Interviewer: The binder covers a largely helical surface of an orphan protein, where nonpolar side chains lie among charged ones and exposed loop backbone.

The target sequence is MKQSLLRESDLEKLKLEHDAAKLFLRCYEQQYGTPMRHIWHNEPNMPDISCYQDGERLDIEVAHLYGSEKEAMAVLGRPLSLETQRELAAMAQAPTEQRLRFALGRLLKQKAYKRYHSERTWLLIRNASTLWHHCDFVAVVGHLDYPSNHAFEQIWLLTDFYNPDLIRLDT

The starting binder is SQEEEDQLTLAETADEAAGVMGRLAEEGGAEAERKAYRDIRALMRRVAREVKDPDKRRRALRALRELLELVEERMRARQ

What kind of evidence do we have?

Designer: Every structure and binding effect here is computed, not measured. Each mutant is built on and compared with the reference, the best binder so far.

Interviewer: If A11→Q and G19→A go into the binder's first helix, is the complex more or less stable?

Designer: Far more stable, by prediction, so this becomes the reference. Q11 keeps alanine's backbone hydrogen bond to target M91 but loses its packing against target A92 and R99. Position 19, previously out of contact, grazes target R106. Those contacts hardly explain the gain; replacing glycine may steady the helix.

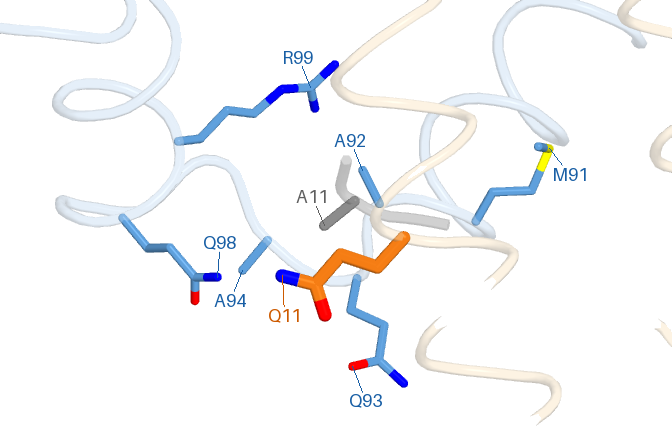
A11→Q near target M91, A92 and R99, with the old side chain gray, the new one orange and target residues blue. Throughout, dashed lines are the polar contacts of just the one model drawn; the text follows the consensus of the predictions, so the two can differ.

Interviewer: Is binding impaired by Q7→P and A18→L?

Designer: Not at all; predicted binding improves, and both carry forward. In helix 1, A18 meets target S68 and E69, whereas leucine spreads across target Y66, G67, S68 and R99, plausibly burying more surface. Loop residue 7 gives up only faint contacts. Neither edit is tested alone.

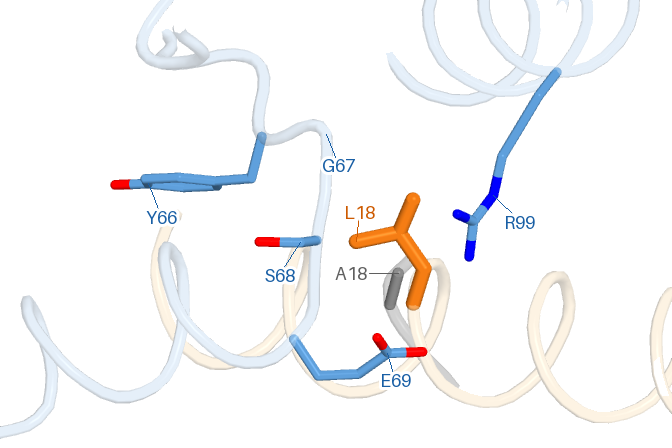
A18→L beside target Y66, G67, S68, E69 and R99.

Interviewer: Do Q11→A and L18→A make the binder stick better?

Designer: No, modelled binding is far worse. A11 retains the backbone bond to target M91 but leaves target A92, and position 18 retreats to target S68 and E69. Both alanines probably cover too little surface.

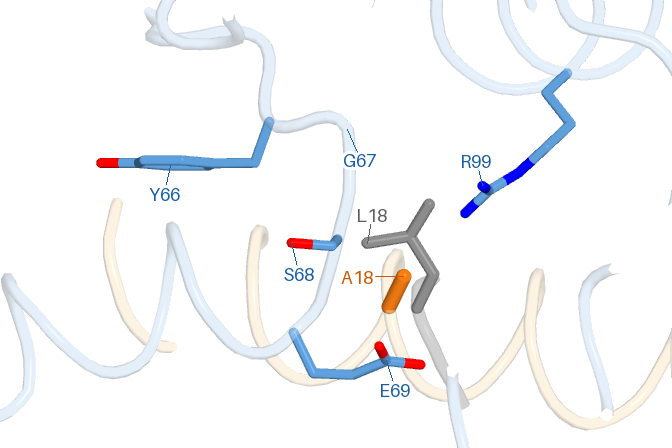
L18→A beside target Y66, G67, S68, E69 and R99.

Interviewer: With V20→I, R23→E, D53→N and R74→E, is the complex more or less stable?

Designer: More stable in the prediction, and all four enter the reference. In helix 3, R74 touches target S9 and L76; glutamate keeps a hydrogen bond to that serine and adds salt bridges to target R7 and R78. That charge match is a likely contributor, though it is not isolated. Position 23 rests against target Q110 either way, and positions 20 and 53 make no steady contact.

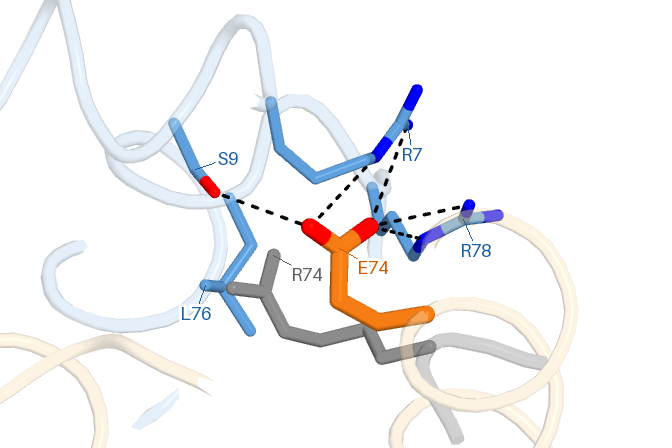
R74→E among target R7, S9, L76 and R78.

Interviewer: Do Q11→V and L18→A impair binding?

Designer: Yes, severely, as computed. In the current reference, Q11 hydrogen-bonds to the backbone of target Q93 and A94, which valine's side chain cannot do. A18 keeps its backbone bond to target E69 but loses packing against that residue and target G67.

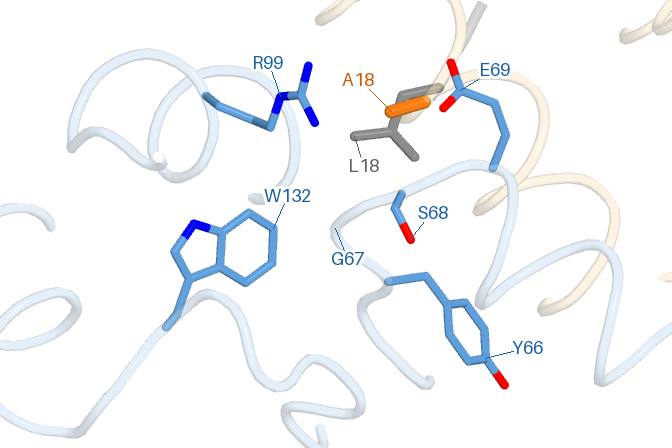
L18→A with target G67, S68, E69 and their neighbours.

Interviewer: In your view, do E23→P and E73→R improve sticking?

Designer: No, predicted binding falls sharply. In helix 3, E73's salt bridge to target R78 gives way to neighbouring positive charges. Position 23 trades packing for a backbone hydrogen bond with target Q110, but proline may strain helix 1.

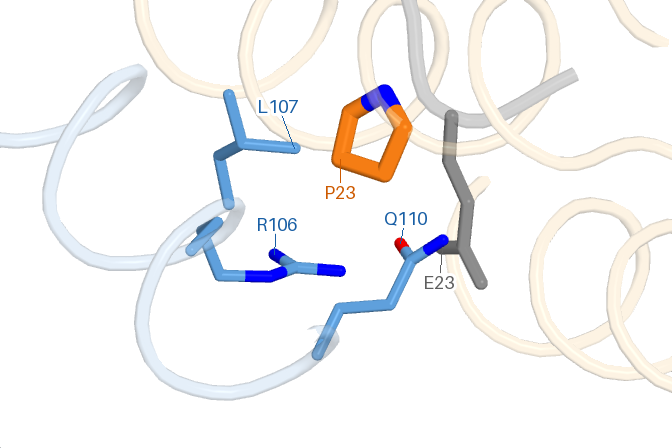
E23→P near target R106, L107 and Q110.

Interviewer: Would L70→T and E73→D leave the complex more or less stable?

Designer: Much less stable, in the model. L70 lies against target M73, R78 and L80, and the smaller, polar threonine loses that leucine. Aspartate at 73 keeps the charge but only brushes target R78, apparently too short for the salt bridge.

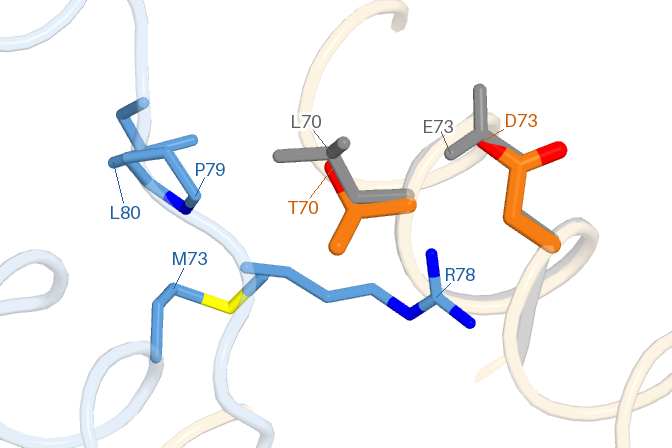
L70→T and E73→D beside target M73, R78 and L80.

Interviewer: Is binding impaired by A14→K and A17→L?

Designer: No, it is predicted to be roughly preserved, and the reference stays. In helix 1, K14 keeps alanine's contacts with target M91 and A92 and gains a salt bridge to target E69, which L17 also meets more fully. But the lysine approaches positive target R99, and binder D15 loses its salt bridge there, so gains and losses may cancel.

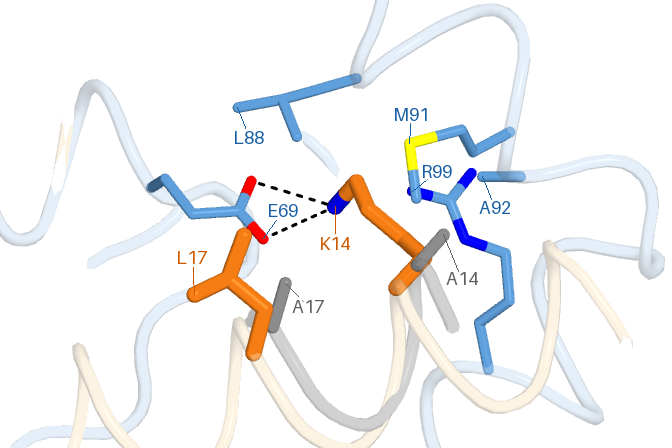
A14→K and A17→L near target E69, M91, A92 and R99.

Interviewer: Does the binder hold on better with Q11→A and E26→R?

Designer: No, expected binding is far worse. A11 loses glutamine's bonds to the target backbone at Q93 and A94. Farther along helix 1, R26 still touches target A63 and H64 but forfeits glutamate's salt bridge to target K111. Removing an acid near target E61 seems insufficient compensation.

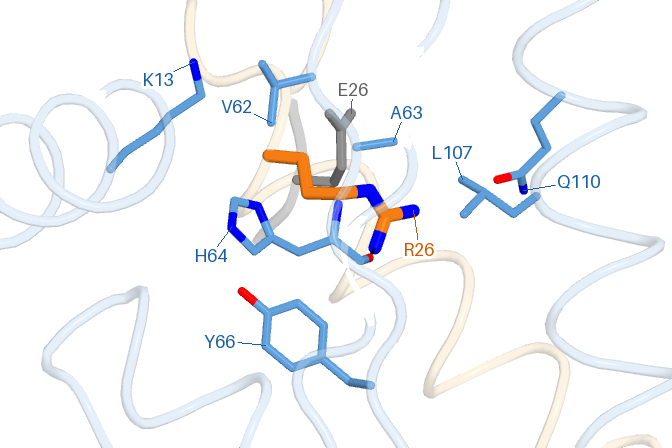
E26→R near target K13, A63 and H64.

Interviewer: If A19→L and L24→Y go in, does stability rise or fall?

Designer: Predicted stability falls steeply, and the contacts don't explain it. Both sit in helix 1: position 19 keeps target R106 and adds target F102, while position 24 stays against target L76. The extra bulk may fit poorly.

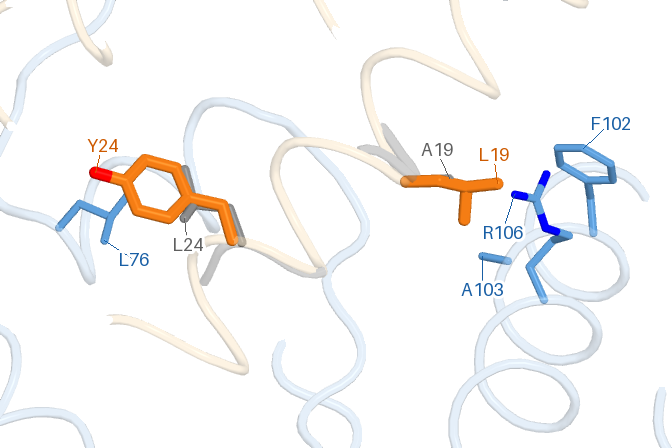
A19→L and L24→Y with target L76, F102 and R106.

Interviewer: Does binding suffer from E16→S and R78→G?

Designer: No, computed binding is about the same, so the reference stands. Binder E16, in helix 1, loses its salt bridge to target R106. Binder R78, in helix 3, loses one to target D10 and most of its contact with target R7. These pairs may be too exposed to water to contribute much.

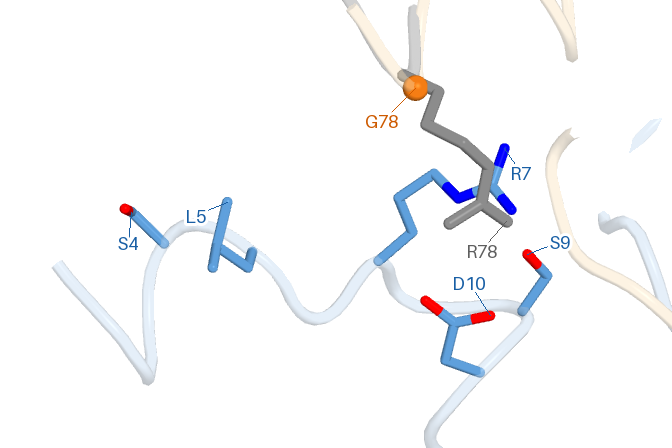
Binder R78→G near target R7, S9 and D10.

Interviewer: Would you expect E27→Y and A63→H to tighten binding?

Designer: No, the prediction is much weaker binding. In helix 1, E27 forms salt bridges with target K111 and K114; tyrosine touches both but offers no charge. In helix 3, A63 nestles against target E87 and L88. Histidine leaves that leucine for target E83 and T84, and nearby binder contacts disappear, suggesting crowding.

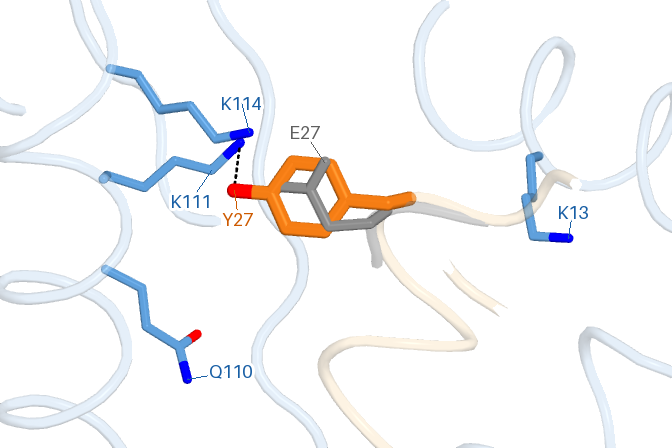
E27→Y beside target Q110, K111 and K114.

Interviewer: Is the complex more or less stable with L24→V and E26→A?

Designer: Far less stable, as modelled. Valine scarcely reaches target L76, which leucine covers. A26 loses glutamate's packing against target A63 and H64 and its salt bridge to target K111. Lost reach at either position could be responsible.

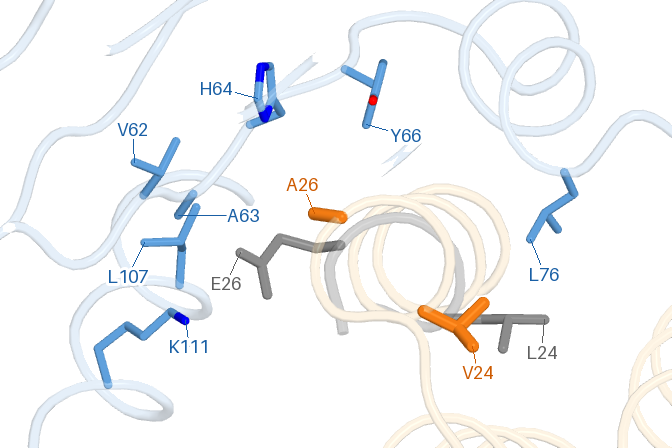
E26→A and L24→V with target A63, H64, L76 and K111.

Interviewer: Is binding impaired by E27→W and E74→Y?

Designer: Yes, heavily by prediction, although the mutant cannot be placed reliably on the target, so its contacts are unknown. The glutamates pair with separate basic patches, target K111 and K114, and target R7 and R78. Neutral aromatics cannot supply those salt bridges.

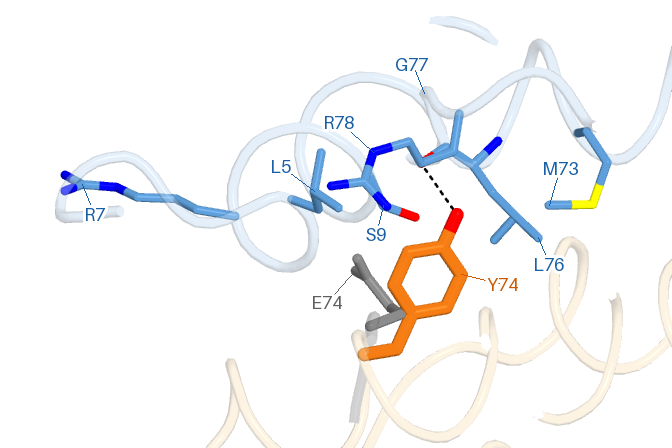
E74→Y near target R7, S9 and R78.

Interviewer: Do A63→S and E73→R help the binder stick?

Designer: No, predicted binding is worse. S63 keeps target L88 but loses target E87, and R73 exchanges the salt bridge with target R78 for a backbone hydrogen bond. Each tested replacement of E73 loses that bridge and fares worse, though always alongside another edit.

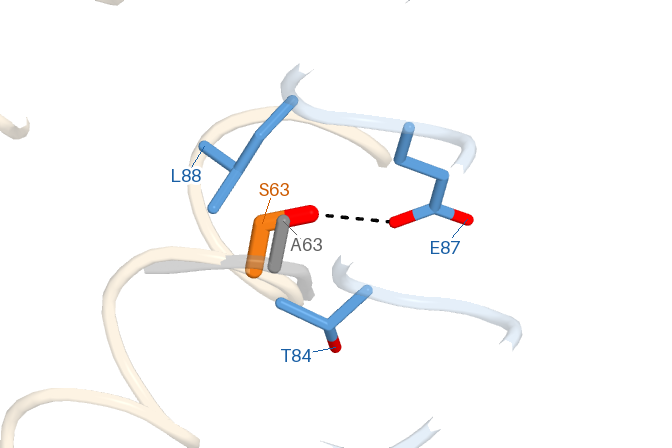
A63→S beside target T84, E87 and L88.

Interviewer: Which design comes out best overall?

Designer: The one carrying Q7→P, A11→Q, A18→L, G19→A, V20→I, R23→E, D53→N and R74→E. It is predicted to bind far better than the start, with a confidently modelled interface.

Its sequence is SQEEEDPLTLQETADEALAIMGELAEEGGAEAERKAYRDIRALMRRVAREVKNPDKRRRALRALRELLELVEEEMRARQ

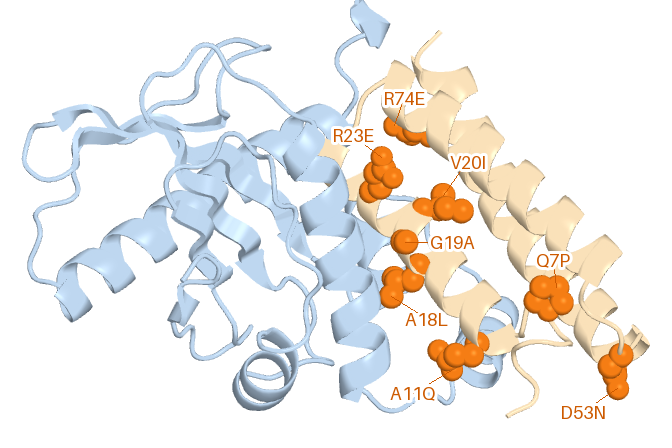
The final complex, with the target pale blue, the binder pale orange and side chains that differ from the start as orange spheres.

Interviewer: So what does this target want from a binder?

Designer: The predictions favor an interface carried by helices 1 and 3, though grouped edits leave individual credit uncertain. They favor glutamine at 11 for bonding to target backbone, leucines at 18, 24 and 70 for packing, and compact alanines at 19 and 63. Glutamates suit the basic patches: binder 26 and 27 toward target K111 and K114, and binder 73 and 74 toward target R78 and R7. The salt bridges from binder 16 and 78 appear dispensable. The predictions discourage shrinking the leucines, enlarging the alanines, putting proline within helix 1, and shortening, neutralizing or reversing those four glutamates.